The target is an AraC effector-binding domain-containing protein from Micrococcales: MEIVRGERVAQEIVGLHESVRMEELRDFFPRAMTAAGEALEARGVDPAGPPVALYEGMSEGTFEVTAGFPVPTGAAPSDDVVVAMLPGGATVEVIHEGSYDGLSDTYEELTAWFEENGMTPPTVMWEEYLVGPESGADPSHWQTRIVYPVG

The starting binder is an antibody Fv: VH: EVQLVESGGGLVQPGRSLRLSCTASGFKFKHFFMSWVRQAPGKGLEWVAEILSEALGGHTEYAESVKGRFTISRDDSKSIVYLQMNSLRTEDTALYYCTRDIHWSLSGLMPGISGSDVWGKGTTVTVSS VL: DIQMTQSPSSVSASVGDRVTITCRASQSIYKNLNWYQQKPGKAPKLLIYAASLLQSGVPSRFSGSGSGTDFTLTISSLQPEDFASYFCQQDLKYPLTFGGGTKVEME

In silico complex, binder last:
Amino acid sequence: MEIVRGERVAQEIVGLHESVRMEELRDFFPRAMTAAGEALEARGVDPAGPPVALYEGMSEGTFEVTAGFPVPTGAAPSDDVVVAMLPGGATVEVIHEGSYDGLSDTYEELTAWFEENGMTPPTVMWEEYLVGPESGADPSHWQTRIVYPVG
Amino acid sequence: EVQLVESGGGLVQPGRSLRLSCTASGFKFKHFFMSWVRQAPGKGLEWVAEILSEALGGHTEYAESVKGRFTISRDDSKSIVYLQMNSLRTEDTALYYCTRDIHWSLSGLMPGISGSDVWGKGTTVTVSS
Amino acid sequence: DIQMTQSPSSVSASVGDRVTITCRASQSIYKNLNWYQQKPGKAPKLLIYAASLLQSGVPSRFSGSGSGTDFTLTISSLQPEDFASYFCQQDLKYPLTFGGGTKVEME
Repeated sequence: MEIVRGERVAQEIVGLHESVRMEELRDFFPRAMTAAGEALEARGVDPAGPPVALYEGMSEGTFEVTAGFPVPTGAAPSDDVVVAMLPGGATVEVIHEGSYDGLSDTYEELTAWFEENGMTPPTVMWEEYLVGPESGADPSHWQTRIVYPVG
Repeated sequence: EVQLVESGGGLVQPGRSLRLSCTASGFKFKHFFMSWVRQAPGKGLEWVAEILSEALGGHTEYAESVKGRFTISRDDSKSIVYLQMNSLRTEDTALYYCTRDIHWSLSGLMPGISGSDVWGKGTTVTVSS
Repeated sequence: DIQMTQSPSSVSASVGDRVTITCRASQSIYKNLNWYQQKPGKAPKLLIYAASLLQSGVPSRFSGSGSGTDFTLTISSLQPEDFASYFCQQDLKYPLTFGGGTKVEME
């Protein structure tokens, strides 16, 4: 696992945005990905990349989350989905390999990395699900990219 | 070796209280959701309560049949999850299992792929006059 | 609450048989469905999570399928150690309800 610095262009995503309460955590993501996928299919739009979850902070008892798919520029919102932006600029990134139950170890390494480099992790960040359950691959081969916009 | 060991079961009269403990070892306990699941003699499985990781504020959820009477809690420094059972009724008689559920970190959320992948051997609670 | 209806409640089968157990949710649970095996006097053991993903160490003769409301556990060729009770569970919404179970017995 290698933590790297990168550079990104701002990217539009289409999905659901909610202030997700803890009791809704298990429900939100399946619902959001289904709604986003259906909205793109209805429009005949192919996703521009893997599914994403954009986190824009956590207050006590809730998360500000947008979950869905990246899309070509100029996407229009609808009654069921919103358009949000993954920030451009400098990033700190890592690919987590394996099942999701190992993500905490990866985040601990990221925390240590930020500390070692004299940086504070931003509250805005996102995950990209490069290889997930839908692939049919063994969970040991799943890949989740974690992205912090730092610049 | 990943293990969950329950204790604290016993025979009690209706209306009394009992506290179950589940000692975890072999994994990073503070990052996991933990649950209690019970099984009445000769019956199926019933989910009782879940407590989320400390990173998620230790949020708790309960089955309707125990809400207001049972309290799930955790002590991450000791790797123990508790079930405080008050106002016990005869229908609470069961084998109580402690389970390890989906693993969550503070900043890395979802999708919630879970299952209770580790179970203890259970501790028996008998509520009888 | 999401009701989980499991059928059949029991099945008599022989070693080598193909066994199919079904689980129906009262509303869509997407793929948030787990299967457990329980032998007499033992704790349950996770077999399948997320409807179709095989838990580590579970033999490939076990498979799961379905999404939404209708789910199936299949044992492709029953082995002597597979005589047990099987439970489905949804983990989408609290309370995290189980099905009533299916007992697989020797014919």

The site combines a helical stretch, carrying R26, F29 and P30, with strand residues such as Y55, F63 and Y129, and extends to Y100, S104 and W142. Binder residues are always marked heavy or light, and unmarked residues belong to the target. Numbering runs sequentially along each chain. All the structures and effects described here are predictions, and none has been tested at the bench.

Following light Y94I, predicted binding is sharply reduced. The tyrosine, in CDR-L3, lies against E23 and R26, and with isoleucine the model cannot place the antibody reliably. A short, branched side chain probably cannot replace the broad face that a ring offers to those long, charged residues.

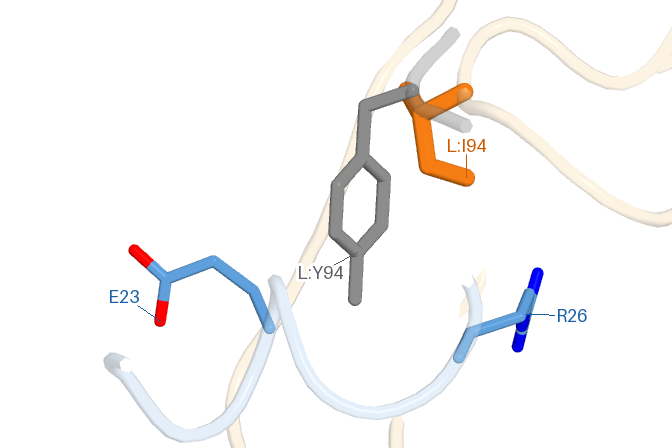
Light Y94I beside target E23 and R26, with the old side chain in gray, the new in orange and target residues in blue. In every panel, a dashed line is a polar contact in that particular model; the text follows the consensus of the predictions, so the two can differ.

Against the starting design, heavy H103F + heavy S114R is predicted to make a far poorer binder. In CDR-H3, the histidine hydrogen-bonds to S104 and the backbone of D101, and the serine to R26. No dependable complex emerges afterward. Phenylalanine cannot form those hydrogen bonds and arginine would bring positive charge toward R26, so either could be responsible.

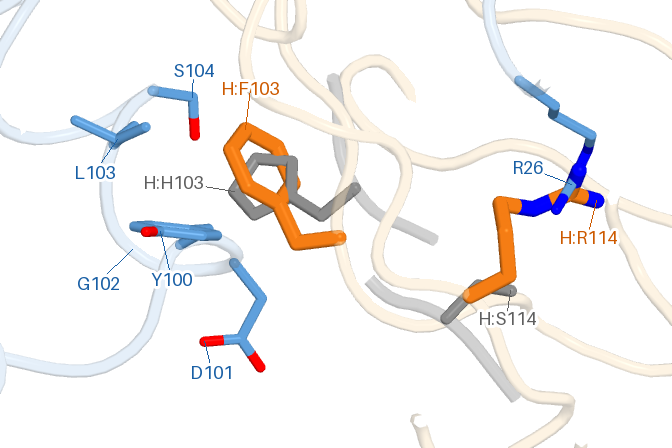
Heavy H103F + heavy S114R laid onto the earlier pose, near target R26, D101 and S104.

The model estimates that heavy S105D greatly diminishes binding. This CDR-H3 serine only grazes S104 and Y107, yet the aspartate leaves the binding mode uncertain. Such light contacts do not explain the loss, though an added acid may be unwelcome near a helix bearing D105 and E108.

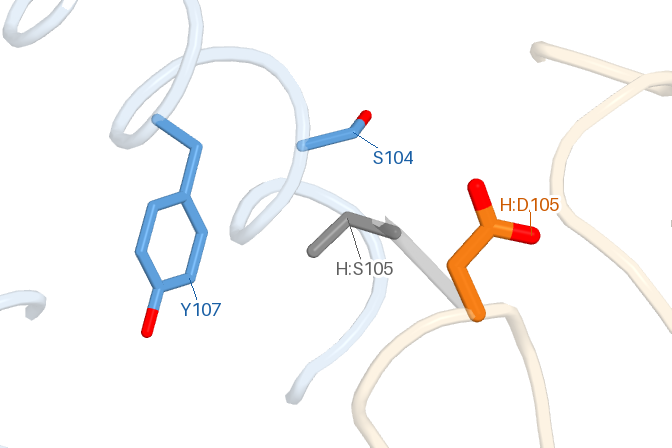
Heavy S105D with target S104 and Y107.

In predicted binding, heavy L109I + light K93R is a long step backward. The CDR-H3 leucine rests on Y55 and F63 and hydrogen-bonds to Y55 through its backbone, while the CDR-L3 lysine lies against D27. Both swaps look conservative, but the variant has no convincing fit. Branching nearer the backbone may disturb the heavy loop, although the arginine cannot be excluded as a cause.

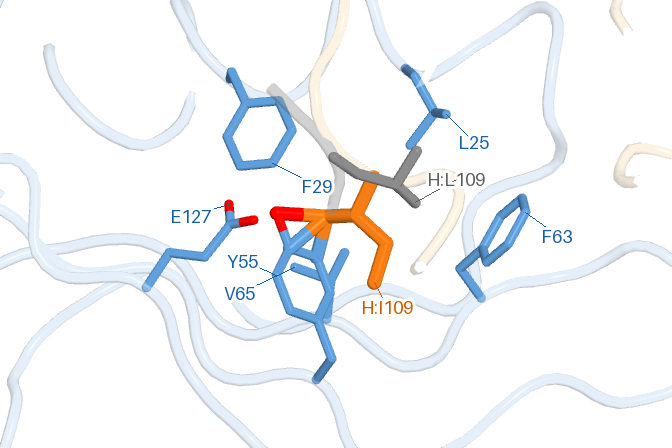
Heavy L109I among target L25, F29, Y55 and F63.

From what the model says, heavy L52Y likely weakens binding severely. The CDR-H2 leucine skims M22 and L25, whereas tyrosine presses on M22. Elsewhere, heavy L109 trades F63 for Y129, and heavy S107 leaves Y107. The larger ring seems to gain its local contact at the price of unseating CDR-H3.

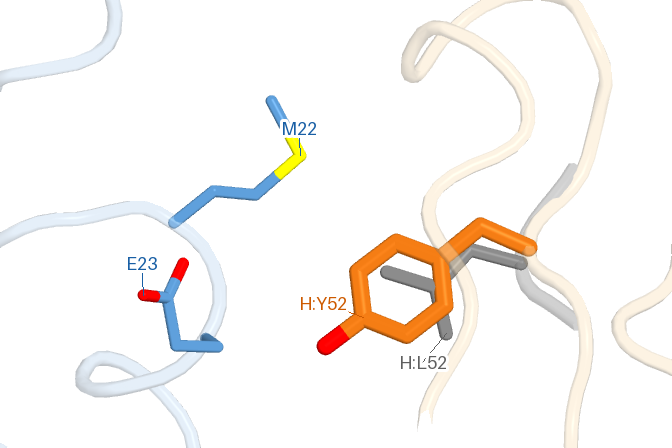
Heavy L52Y near target M22 and E23, with the old binder laid onto the new pose.

Following heavy E50K + heavy S107I, computed binding falls steeply. The CDR-H2 glutamate forms a salt bridge with R26, and the CDR-H3 serine sits against Y107; the variant's contacts are too uncertain to read. Turning an attraction to R26 into a repulsion is the obvious suspect, but the bulkier isoleucine may contribute.

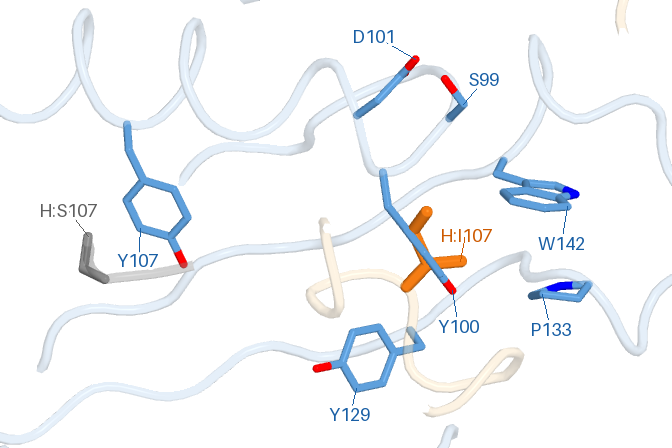
Heavy S107I laid onto the earlier pose, with target Y100, Y107 and Y129.

Heavy L106H + light L96I is predicted to leave a much poorer binder than the start. The heavy leucine, in CDR-H3, brushes M58 and F63, and the light one, in CDR-L3, leans on R26. The model finds no settled arrangement for the pair. Histidine may be too polar for that greasy patch, or isoleucine may fit less well around the arginine.

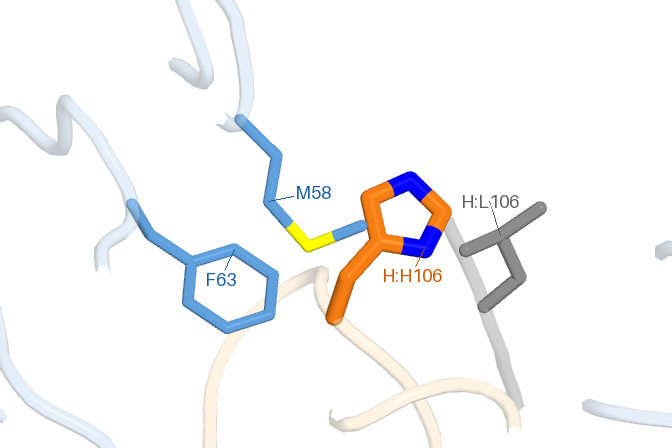
Heavy L106H laid onto the earlier pose, beside target M58 and F63.

By the model's estimate, light L53D cuts binding drastically. This CDR-L2 leucine covers part of W142, and with aspartate the antibody's placement becomes doubtful. Holding a carboxylate against an indole face would cost it water with little in return, which plausibly accounts for the loss.

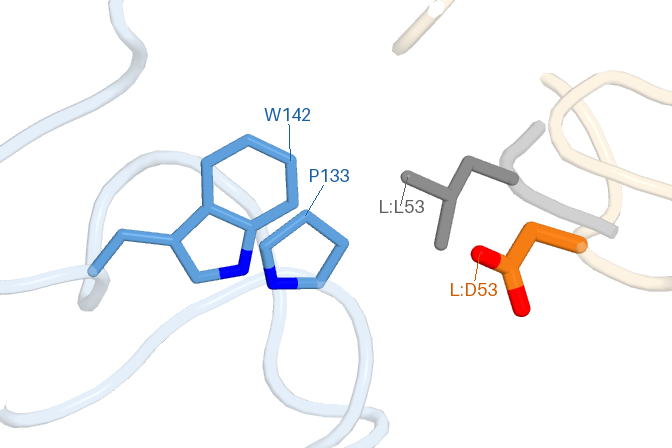
Light L53D with target P133 and W142.

In modelled binding, heavy S107N + light Y49R is a large setback. The serine contacts Y107, while the framework tyrosine just reaches P139 and W142. No trustworthy structure shows where their replacements go. A larger polar group in CDR-H3 and a new charge near W142 could each be costly.

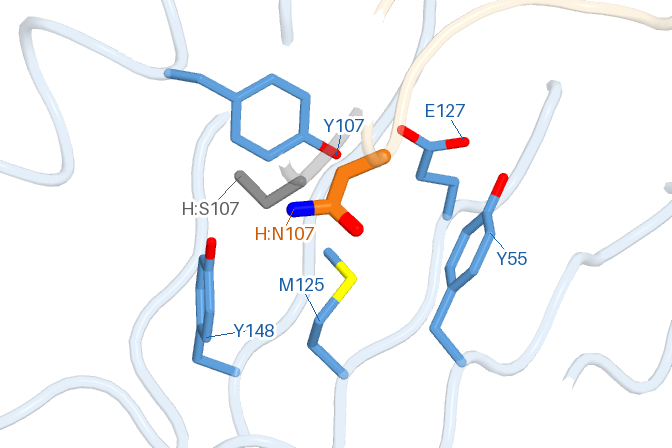
Heavy S107N among target Y55, Y107, M125 and E127.

According to the model, heavy L106F + heavy P111F likely enhances binding, and this becomes the best design so far. Where the leucine only brushes M58 and F63, heavy F106 nestles against L25, F29, Y55 and F63. Heavy F111 keeps the proline's contact with Y129 and adds Y100, P133 and E134.

The rest of CDR-H3 adjusts. Heavy D101 gains a salt bridge with R26 and heavy M110 reaches M33, while heavy S107 leaves Y107 and heavy L109 stops packing against Y55 and F63. Flat, nonpolar rings appear to fill this aromatic surface better, though neither mutation can take the credit alone. Both are carried forward.

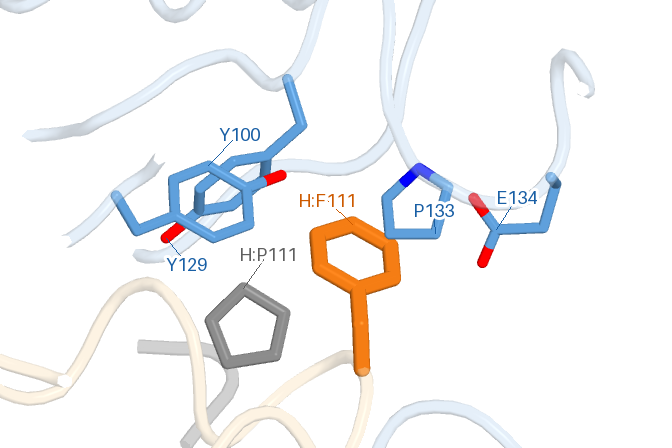
Heavy P111F with target Y100, Y129, P133 and E134, the old binder laid onto the new pose.

Following light D91S, predicted binding is reduced relative to that double mutant. This CDR-L3 position hydrogen-bonds to R26 through its backbone with either side chain. The variant even gains a salt bridge from heavy K30 to E108 and contact between heavy H59 and E23, so the contacts do not explain the drop. Negative charge near R26 may help even without a direct salt bridge, and the aspartate stays.

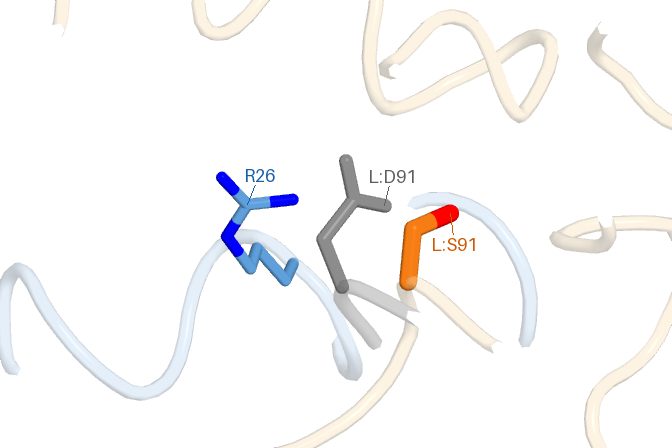
Light D91S beside target R26.

Against the best design so far, heavy F33W + heavy G58N is predicted to give a better binder, and both mutations are kept. In CDR-H1, phenylalanine hardly reaches L25 and R26, whereas tryptophan lies against R26. A broad, electron-rich indole is a natural partner for arginine. Neither glycine nor asparagine at the CDR-H2 position holds a steady target contact, but an effect on loop shape remains possible, so the gain belongs to the pair.

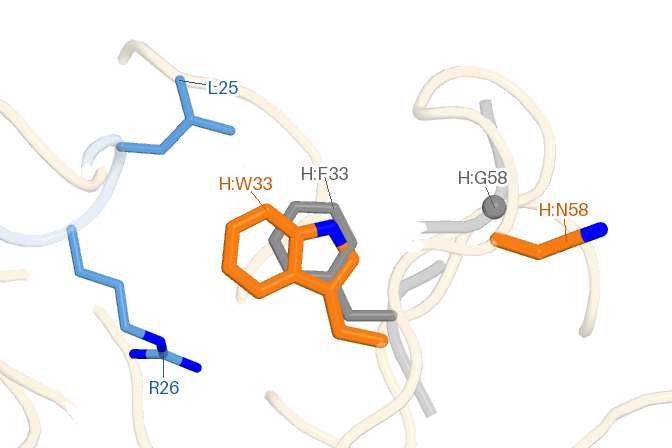
Heavy F33W + heavy G58N with target L25 and R26.

The model estimates that heavy S107R + heavy I113V diminishes binding, so neither is retained. By now the serine lies against Y100 and Y129 and hydrogen-bonds to E127. Arginine instead stretches along Y55, Y107 and M125, with a backbone hydrogen bond to Y129. The shorter valine gives up the isoleucine's hold on Y100 and W142.

Farther off, heavy K28 and heavy H31 lose their polar links to E108, and heavy W104 loses L103. Extra bulk at one point in CDR-H3 and too little at another may together shift the interface.

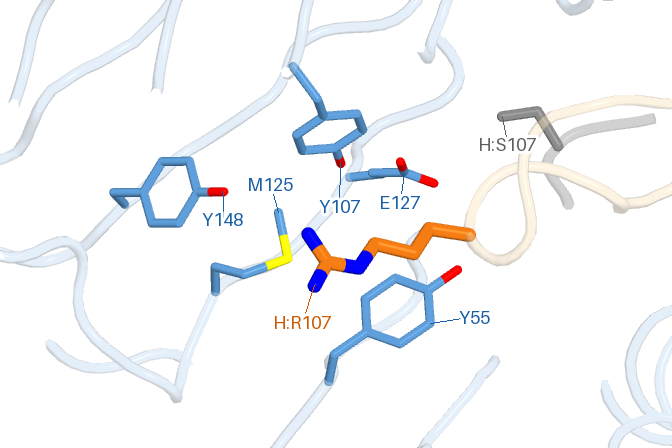
Heavy S107R with target Y55, Y107, M125 and E127, the old binder laid onto the new pose.

In expected binding, heavy L109Y + light L53S is a step backward from the best design so far. The heavy leucine now fits against L25, R26 and F29, while tyrosine merely skirts E127 and Y129. The light leucine covers P133 and W142, while serine scarcely meets P133.

Light Y49 picks up W142 and heavy H31 switches its hydrogen bond from E108 to S104, but heavy F106 loses F29 and heavy S107 loses Y100. Both leucines seem to supply nonpolar packing that their replacements cannot match, and both stay.

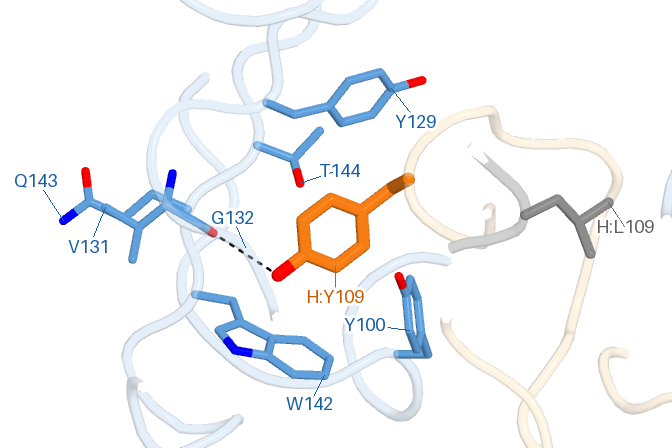
Heavy L109Y with target Y100, Y129 and W142, the old binder laid onto the new pose.

From what the model says, heavy F106W likely has little effect on binding, so phenylalanine remains. Tryptophan meets the same L25, F29, Y55 and F63, while neighboring heavy S107 slips off Y100 and Y129. The pocket apparently accepts a larger ring without rewarding it.

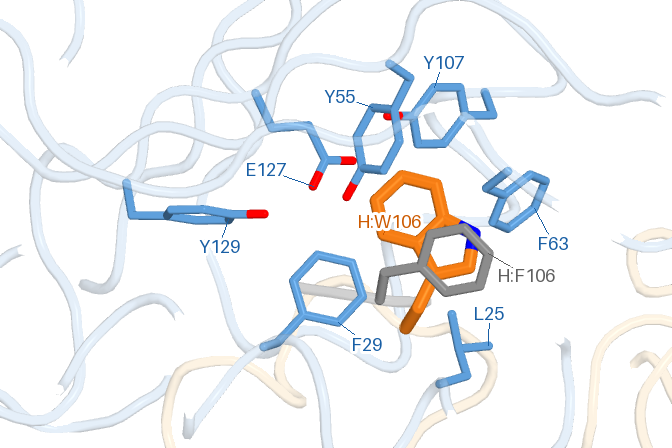
Heavy F106W among target L25, F29, Y55 and F63.

Following heavy M110Y + light D91W, predicted binding is greatly reduced, and the pair is dropped. The methionine threads among F29, M33, A67 and Y129, and the aspartate's backbone bonds to R26. The variant cannot be positioned with any assurance. A rigid tyrosine may not fit where a flexible chain does, and tryptophan could crowd R26 while removing a nearby negative charge.

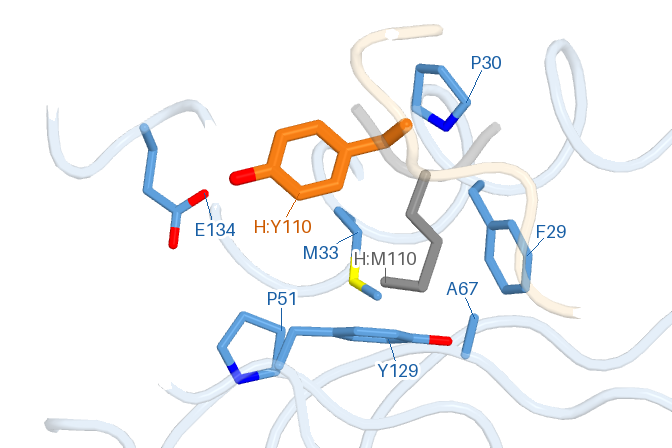
Heavy M110Y among target F29, M33, A67 and Y129.

Against the best design so far, heavy W104G is predicted to make a better binder, and it is kept. At this stage the CDR-H3 tryptophan rests on L103, S104 and Y107, whereas glycine makes no lasting contact. Heavy F32 gains contact with D101, and heavy S107 comes away from Y100 and Y129. These changes do not readily explain a gain. Perhaps the indole crowds the helix, or glycine lets the loop adopt a less strained shape.

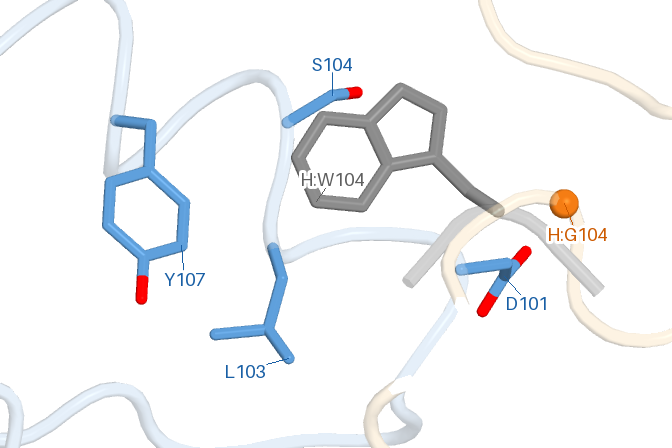
Heavy W104G with target D101, L103, S104 and Y107.

The best design overall carries heavy F33W + G58N + W104G + L106F + P111F, with the light chain unchanged, and is predicted to bind far better than the start: VH: EVQLVESGGGLVQPGRSLRLSCTASGFKFKHFWMSWVRQAPGKGLEWVAEILSEALGNHTEYAESVKGRFTISRDDSKSIVYLQMNSLRTEDTALYYCTRDIHGSFSGLMFGISGSDVWGKGTTVTVSS VL: DIQMTQSPSSVSASVGDRVTITCRASQSIYKNLNWYQQKPGKAPKLLIYAASLLQSGVPSRFSGSGSGTDFTLTISSLQPEDFASYFCQQDLKYPLTFGGGTKVEME

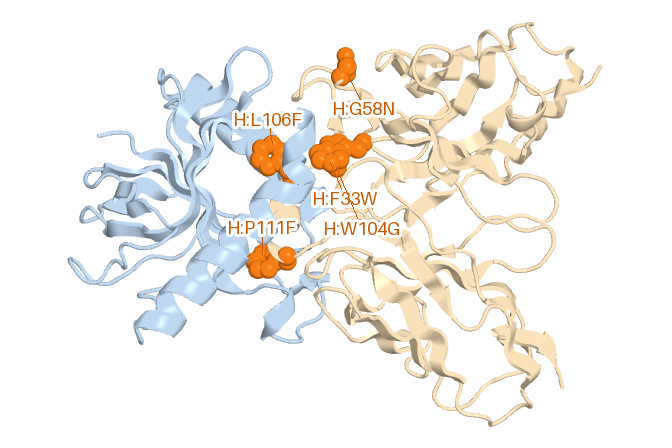
The whole final complex, with the target in pale blue, the binder in pale orange and side chains that differ from the start as orange spheres.

For this target, the predictions favor a binder that surrounds R26 with acids, aromatic rings and hydrogen-bond partners. Heavy E50 and heavy D101 supply salt bridges, heavy W33 and light Y94 supply rings, and heavy S114 and the backbone of light D91 add hydrogen bonds. Designs that bring positive charge here, remove an acid or replace the light Y94 ring all fare worse.

They also favor a hydrophobic CDR-H3 matched to the target's aromatic surface: phenylalanine or tryptophan at heavy 106, leucine at heavy 109, flexible methionine at heavy 110, phenylalanine at heavy 111 and isoleucine at heavy 113. Light 53 is best kept nonpolar against W142. Several of these preferences rest on paired mutations and are correspondingly less certain.

Beside those anchors, small residues are preferred, with glycine at heavy 104 and serine at heavy 105 and heavy 107. The model argues against aspartate at heavy 105 or light 53, and against tyrosine at heavy 52, where a closer local contact seems to disturb the fit elsewhere.